The target was a C-type lectin domain-containing protein from Panagrolaimus.

Target sequence: MKSTTTTVTKYPIYANCTHPFIYFEPTHSCYGNWNFTGPMDWTTGEAYCELYGAHLVSIHSYDKQRFLGAMVNIAHNGFWTGAFSNDGGKSWAWSDRTPWDYNPFYSGYPKLHASACGVVWTDGIADLGCNNKVQTICKKSL

Starting minibinder sequence: GAQEKIEAFLARMRRLLADPNATSEELSDGLPDIYDFMNDYADYLTDAQSEELMSLHHRLHMKR

The predicted pose of the binder on its target:
């Protein structure tokens, strides 16, 4: 590595987060995507995050969307976010109760006409039936 | 039954991903196909099958 790849700066580190969470400086938050129990339906995934004092992730900016996309690329898999709709996709909310103030959807989504939950891709989220089992990613604000 | 249809769908998506001649349009069509299949078969998918479908979705997205 050139001078910018010293041993302490190559990738997110655990400087401010307890294992298994990874620190993300722009949101001053810890993110965890290591899950011993495998994929979970959305409700179970949110409950799992709450065991760690966290919630399924919310997305409020393009920078956060890109960070989560990078985690998708590393894992080679998508993750449940906190996004859900109880009205057939007409309105959406975050499980952490933060405002729905940014459009995180990948182009052409949402597509479902039923209650659905948001799964993150590299370029945004898509709607998927909430009873599908997907890996989780939790966010805990510091 | 359901497992036979699941394995046939997985085989079809694996072939699409592996096809060096697949067009960007063909790869892109696989993306909604996978989510539609997952919604239709959610009650029958094993954990391993669910993980493979999500991984195939990601890999098709990256290849296109």
């Amino acid at each position: 590595m050139k001078s910018t790849t010293t041993t302490v700066t190559k990738y997110p580190i655990y400087a401010n987060c307890t294992h298994p969470f990874i620190y993300f400086e722009p949101t001053h938050s810890c993110y965890g995507n290591w899950n011993f129990t495998g994929p979970m339906d959305w409700t179970t995934g949110e409950a799992y995050c709450e065991l760690y004092g966290a919630h399924l992730v919310s997305i409020h900016s393009y920078d956060k969307q890109r960070f989560l996309g990078a985690m998708v690329n590393i894992a080679h898999n998508g993750f449940w976010t906190g996004a859900f709709s109880n009205d057939g996709g007409k309105s959406w909310a975050w499980s952490d109760r933060t405002p729905w103030d940014y459009n995180p959807f990948y182009s052409g989504y949402p597509k479902l006409h039923a209650s659905a939950c948001g799964v993150v891709w590299t370029d945004g989220i898509a709607d998927l039936g909430c009873n599908n089992k997907v890996q989780t990613i939790c966010k805990k604000s510091l | 039954g359901a497992q036979e249809k699941i394995e046939a769908f997985l085989a079809r998506m694996r072939r699409l991903l592996a096809d060096p001649n697949a067009t960007s349009e063909e790869l892109s069509d696989g993306l909604p196909d996978i989510y539609d299949f997952m919604n239709d078969y959610a009650d029958y998918l094993t954990d391993a099958q669910s993980e493979e479908l999500m991984s195939l979705h990601h890999r098709l997205h990256m290849k296109r």

All structures and effects on binding described here were computed, not measured.

The first trial made the substitution L31I, and predicted binding held about steady relative to the template, the best design so far. In helix 2 of the binder, L31 had rested against the target's W121, whereas isoleucine made no lasting contact. Elsewhere, binder D36 gained a salt bridge to target K111, and binder M38 lost touch with target L128. These changes may have offset one another, and leucine was kept.

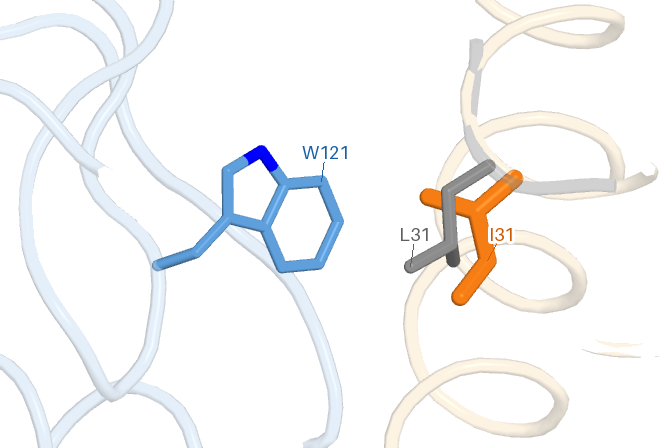
L31I beside target W121, with the old side chain in gray, the new one in orange and the target in blue. Each close-up shows one of several predicted models, with close polar atoms joined by dashes; the text goes by what most predictions agree on, which may be fewer bonds.

Swapping in R64K left an about equally good binder in the prediction. The arginine at the binder's C-terminus had formed a hydrogen bond to target Y106, and the shorter lysine found no steady partner. That bond therefore seemed to contribute little. The template was unchanged.

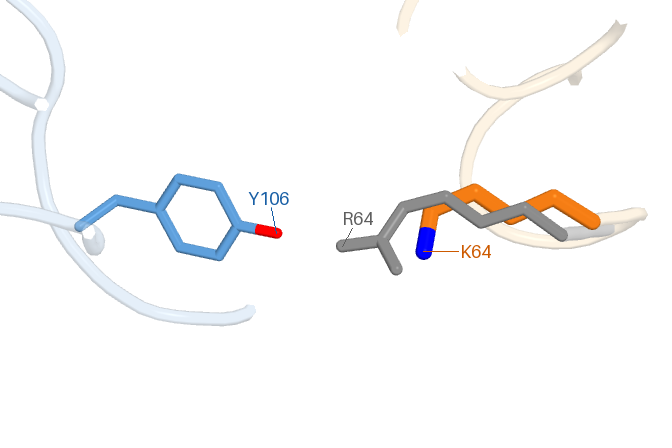
R64K beside target Y106.

The H58F variant was predicted to associate with the target about as readily as the template. From helix 3, phenylalanine lay against target V72, N73 and H76, as histidine had, and also reached T122. Meanwhile, binder Y35 and M54 lost contact with target V119 and G78, respectively. Either ring apparently suited the site, and histidine stayed.

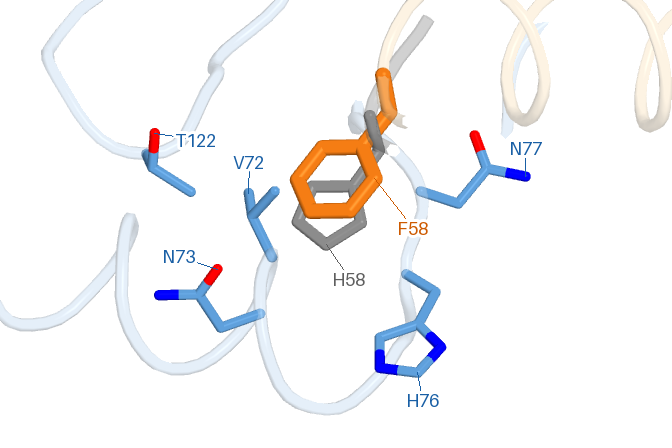
H58F among target V72, N73, H76, N77 and T122.

For S50V, the direction of predicted binding was downward. S50, in helix 3, had only grazed target K133, yet with valine the binder could not be placed reliably on the target. So light a contact did not explain the loss, although a branched, nonpolar side chain may have suited the site or the helix poorly. Serine was retained.

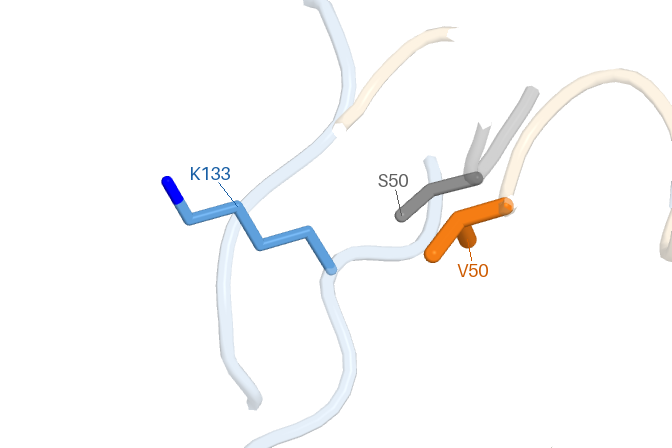
S50V beside target K133.

Following N39K, computed affinity decreased relative to the template. The binder's N39, in helix 2, had made hydrogen bonds to target N132 and to the backbone of target G129. With lysine, no dependable binding arrangement emerged. A long, charged side chain probably could not reproduce the bonding geometry of the compact amide, and the substitution was discarded.

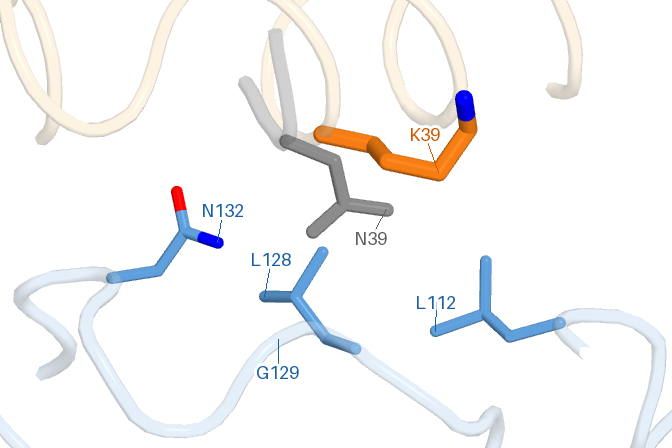
N39K with target L112, L128, G129 and N132.

E51K did not appreciably alter predicted binding. The glutamate in helix 3 had leaned on target P39, whereas lysine made a backbone hydrogen bond with target N77. Binder Y35 exchanged target V119 for Y109, and binder M54 reached target W121. Tolerance of a charge reversal suggested that the negative charge was dispensable, but the template kept E51.

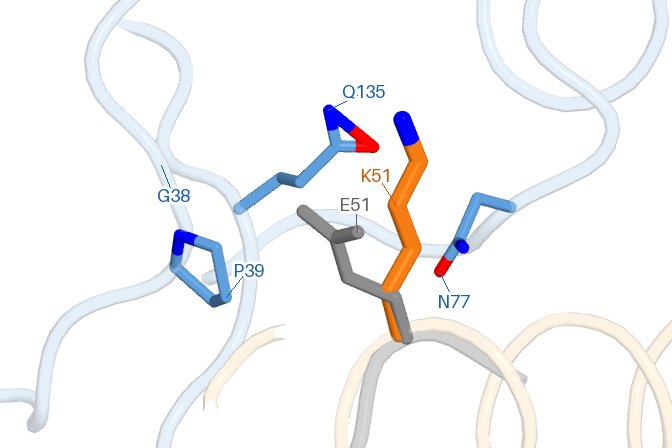
E51K with target G38, P39, N77 and Q135.

When S50W was tried, modelled binding dropped sharply. In place of serine's glancing contact with target K133, there was no well-defined complex to inspect. Taken with the valine result, this suggested that position 50 had little room for a larger, nonpolar side chain, least of all an indole. Serine again stayed.

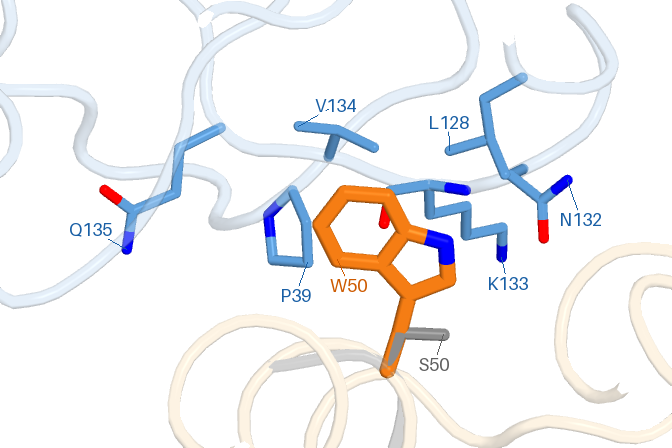
S50W laid onto the template's pose, with target P39, L128, N132, K133, V134 and Q135.

Introducing N39R gave a weaker predicted binder. Asparagine's hydrogen bonds to target G129 and N132 gave way to an uncertain placement of the whole binder. Arginine is a capable hydrogen-bond donor, so its length or charge was the likelier problem, as with lysine. It was not adopted.

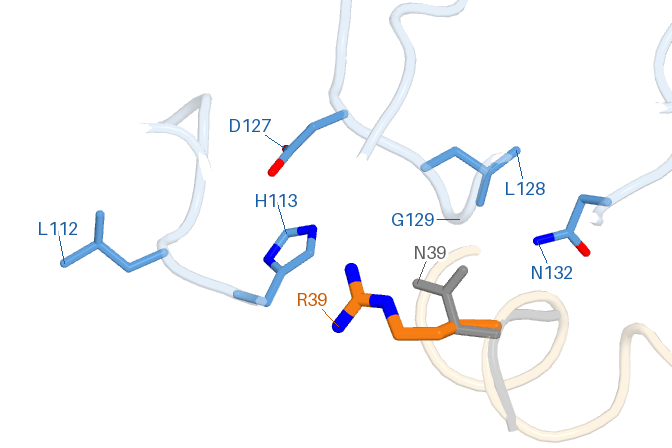
N39R with target L112, H113, D127, L128, G129 and N132.

The A42G variant was expected to associate less readily than the template. The alanine in helix 2 had sat against target N132, and with glycine the binding geometry became uncertain. Glycine both removes a methyl group and makes a helix more flexible, and either effect could have been responsible. Alanine was kept.

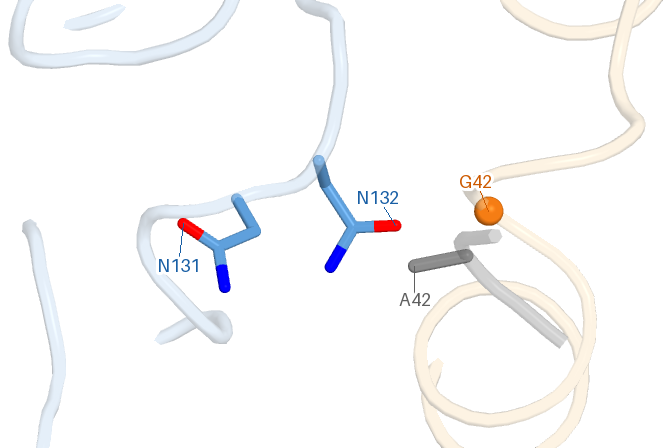
A42G beside target N131 and N132.

With Y35E, predicted binding moved steeply upward. The tyrosine in helix 2 had covered a hydrophobic patch formed by target V119, W121, A126 and L128. Glutamate instead lay against target Y109, formed a hydrogen bond with it and made a salt bridge to target K111. Binder M54 also gained contact with target W121, while binder M38 lost target L128. The gain plausibly came from pairing a carboxylate with the hydroxyl and the positive charge beside the patch. This variant became the template.

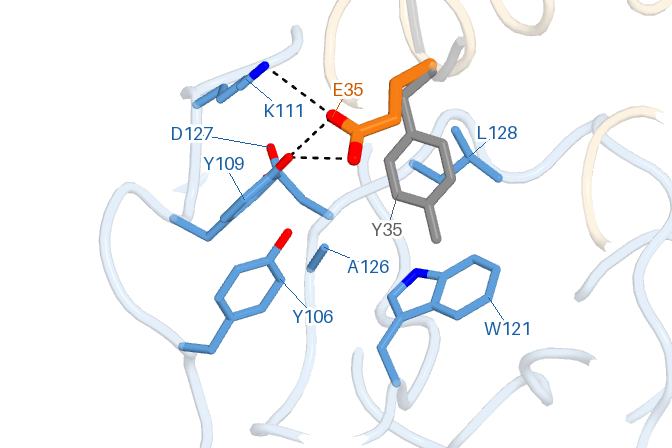
Y35E with target Y106, Y109, K111, W121, A126, D127 and L128.

Computed affinity decreased after E35F, with the new template as reference. Phenylalanine returned to target V119, W121, A126 and L128, giving up the polar bonds to Y109 and K111. A hydrogen bond that this template made between binder H58 and target N73 also disappeared. Covering the patch appeared to be worth less than glutamate's interactions, and E35 stayed.

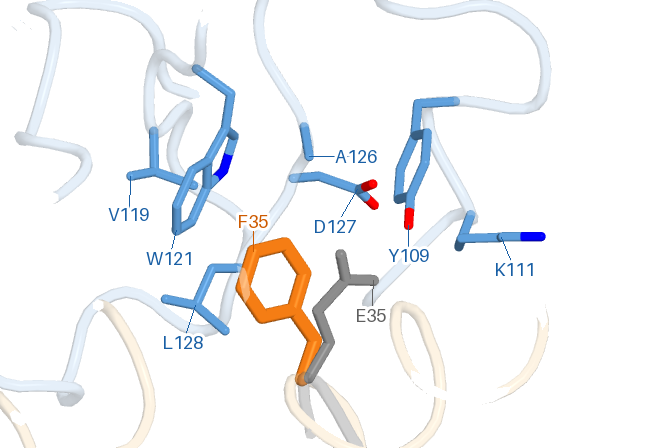
E35F with target Y109, K111, V119, W121, A126, D127 and L128.

In this binder, H61L made little difference to predicted binding. The histidine in helix 3 had formed a hydrogen bond to target D123, whereas leucine settled against target Y106, and binder M38 regained target L128. New nonpolar contact may have compensated for the missing bond. The template retained histidine.

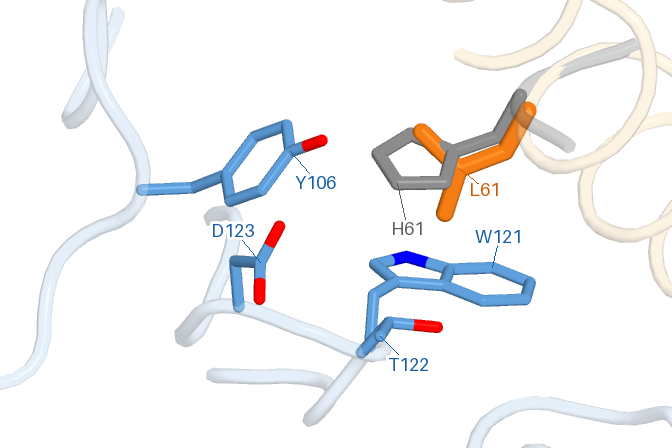
H61L among target Y106, W121, T122 and D123.

The next trial tested M54Q, and modelled binding fell. From helix 3, methionine had nestled against target G78, W121 and V134. Glutamine touched N77 and W121 and formed a hydrogen bond to the G78 backbone, but left V134. Binder E35 gained a hydrogen bond to target W121, binder S50 gained one to the backbone of target K133, and binder M38 met target L128, while binder D47 lost its salt bridge to K133. The added bonds apparently did not repay the cost of putting a polar amide in a largely nonpolar site. Methionine was kept.

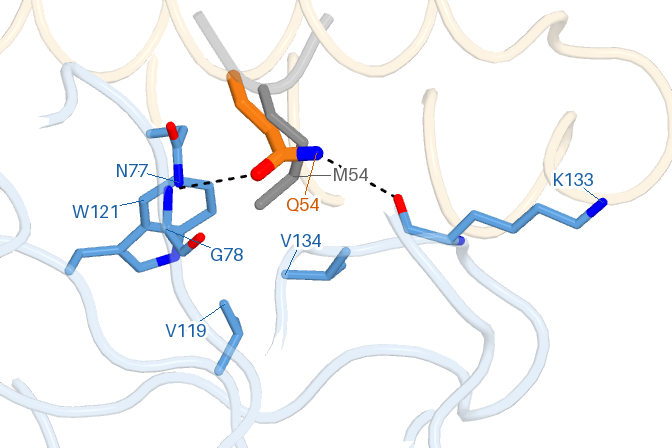
M54Q with target N77, G78, V119, W121, K133 and V134.

Swapping in N39Y left the binder with weaker predicted binding. Tyrosine lay against target H113 and G129 but lacked asparagine's hydrogen bonds to G129 and N132. Binder M38 gained contact with target L128 and a backbone hydrogen bond with target N132, while binder H58 lost its bond to target N73. Like lysine and arginine, the ring seemed a poor replacement for a small, well-placed amide, and N39 remained.

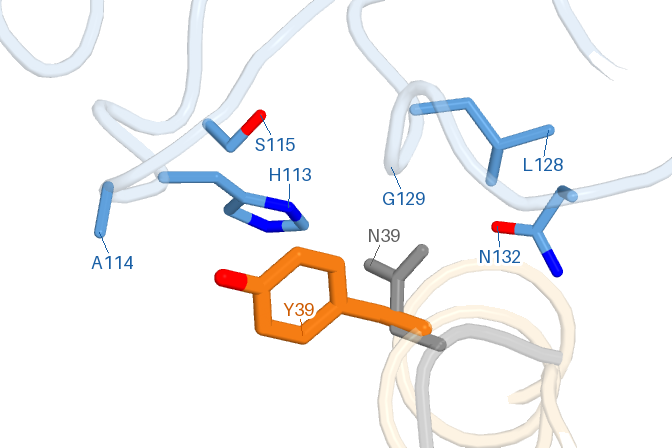
N39Y with target H113, A114, S115, L128, G129 and N132.

The P32E variant was computed to associate about as readily as the template. At this position in helix 2, both proline and glutamate merely brushed target K111. Placing an opposite charge nearby was evidently not enough to form a salt bridge, and the substitution was not carried forward.

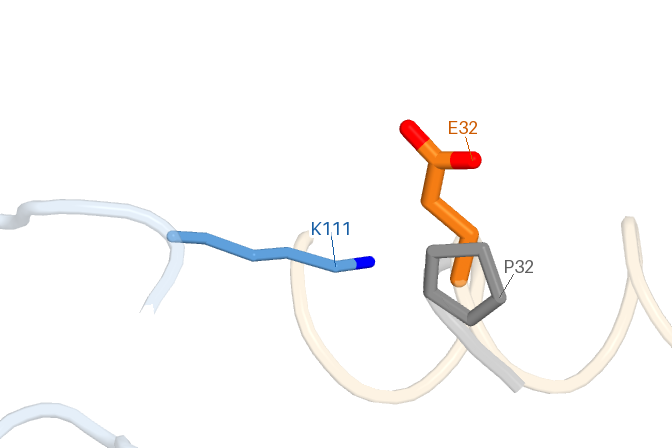
P32E beside target K111.

For H57V, predicted binding turned sharply downward. The histidine in helix 3 had rested on target W121, and the valine variant could not be positioned with any certainty. A short, branched side chain probably could not reach the indole, and may also have strained the helix. The template was unchanged.

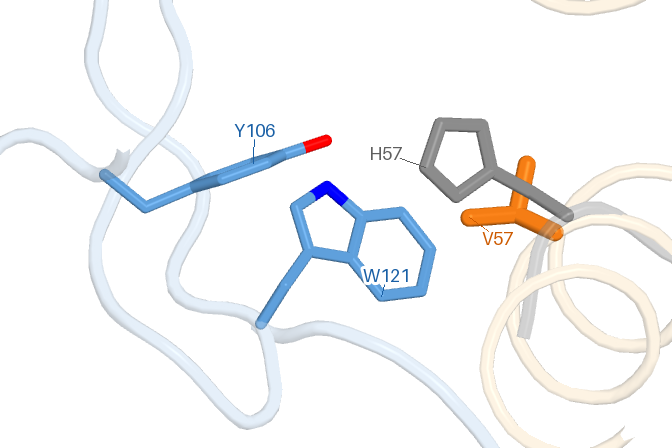
H57V laid onto the template's pose, with target Y106 and W121.

Following E35W, expected affinity decreased. Tryptophan spread across target Y109, V119, W121, A126 and L128 but made neither the hydrogen bond to Y109 nor the salt bridge to K111. Binder H61 also lost its bond to target D123. Tyrosine, phenylalanine and tryptophan had now all fared worse than glutamate, suggesting that polar complementarity mattered more here than broad contact. E35 was retained.

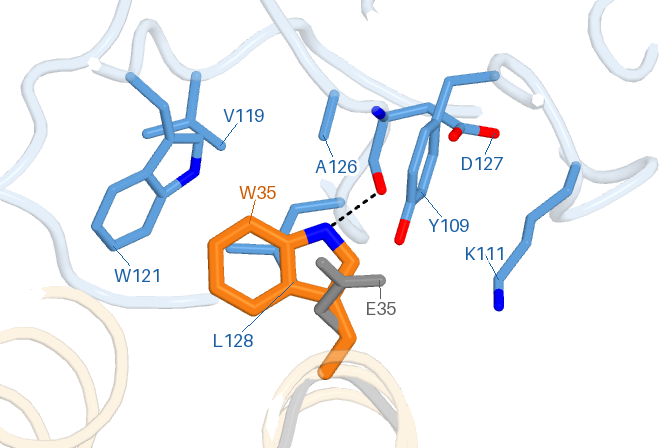
E35W with target Y109, K111, V119, W121, A126, D127 and L128.

H57W reduced predicted binding. Tryptophan touched target W121, just as histidine had, so its extra bulk brought no new partner, and binder H58 lost its hydrogen bond to target N73. The large, rigid ring may have fitted awkwardly, although the contacts did not establish this. It was set aside.

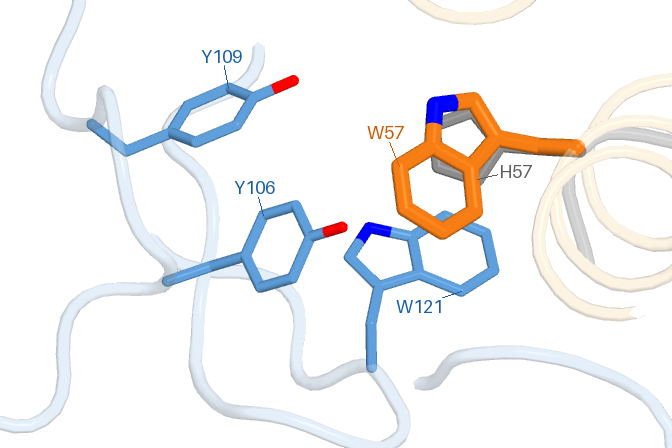
H57W with target Y106, Y109 and W121.

When H57R was tried, modelled binding rose. Arginine also lay against target W121, and binder H58 again lost its bond to target N73, so the contacts alone did not explain why arginine and tryptophan differed. One reading consistent with every residue tried here was that a flat guanidinium on a flexible chain could reach the indole and adjust to it, perhaps in a cation–π interaction. This variant became the template.

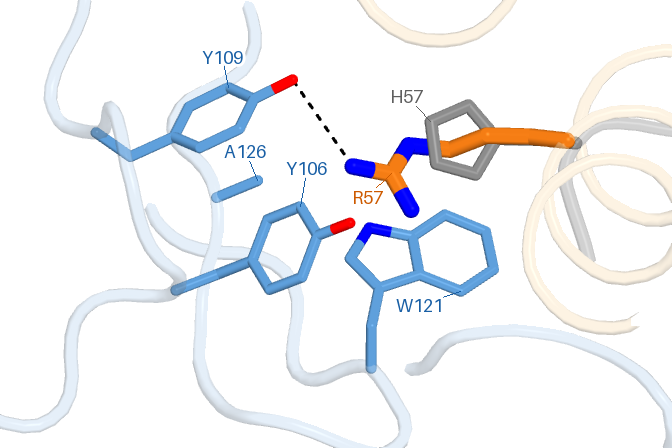
H57R with target Y106, Y109, W121 and A126.

The best design overall carried Y35E/H57R. It was predicted to bind far better than the starting design, and its interface was modelled with confidence.

Final sequence: GAQEKIEAFLARMRRLLADPNATSEELSDGLPDIEDFMNDYADYLTDAQSEELMSLRHRLHMKR

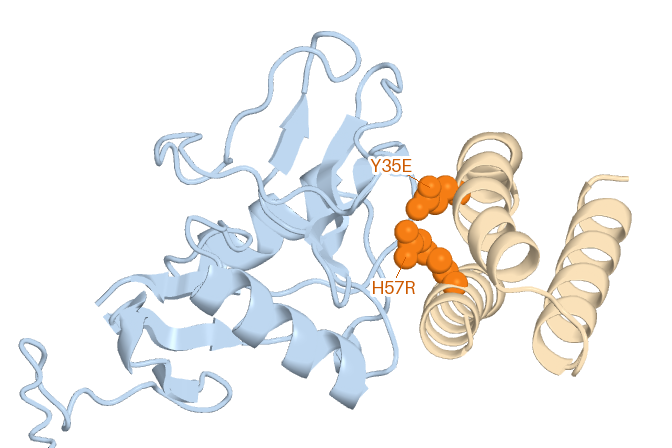
The whole final complex, with the target in pale blue, the binder in pale orange and the Y35E/H57R side chains as orange spheres.

Against this target, the predictions favored a binder with well-placed polar groups on helix 2. Position 35 did best with glutamate, which in the final complex formed a hydrogen bond to target Y109 and touched Y109 and L128. Its earlier salt bridge to target K111 was not evident there, making that the less certain interaction. Position 39 favored asparagine, bonded to target N132 and the G129 backbone, and position 42 favored alanine over glycine, against target N131 and N132.

On helix 3, the predictions favored a small serine at position 50, a nonpolar methionine at 54 against target G78, W121 and V134, and arginine at 57 against target W121. Binder positions 31, 32, 51, 58, 61 and 64 each tolerated the one alternative tested. The choices to avoid, by the same predictions, were aromatic residues at 35, long or bulky residues at 39, glycine at 42, larger nonpolar residues at 50, glutamine at 54, and tryptophan or especially valine at 57.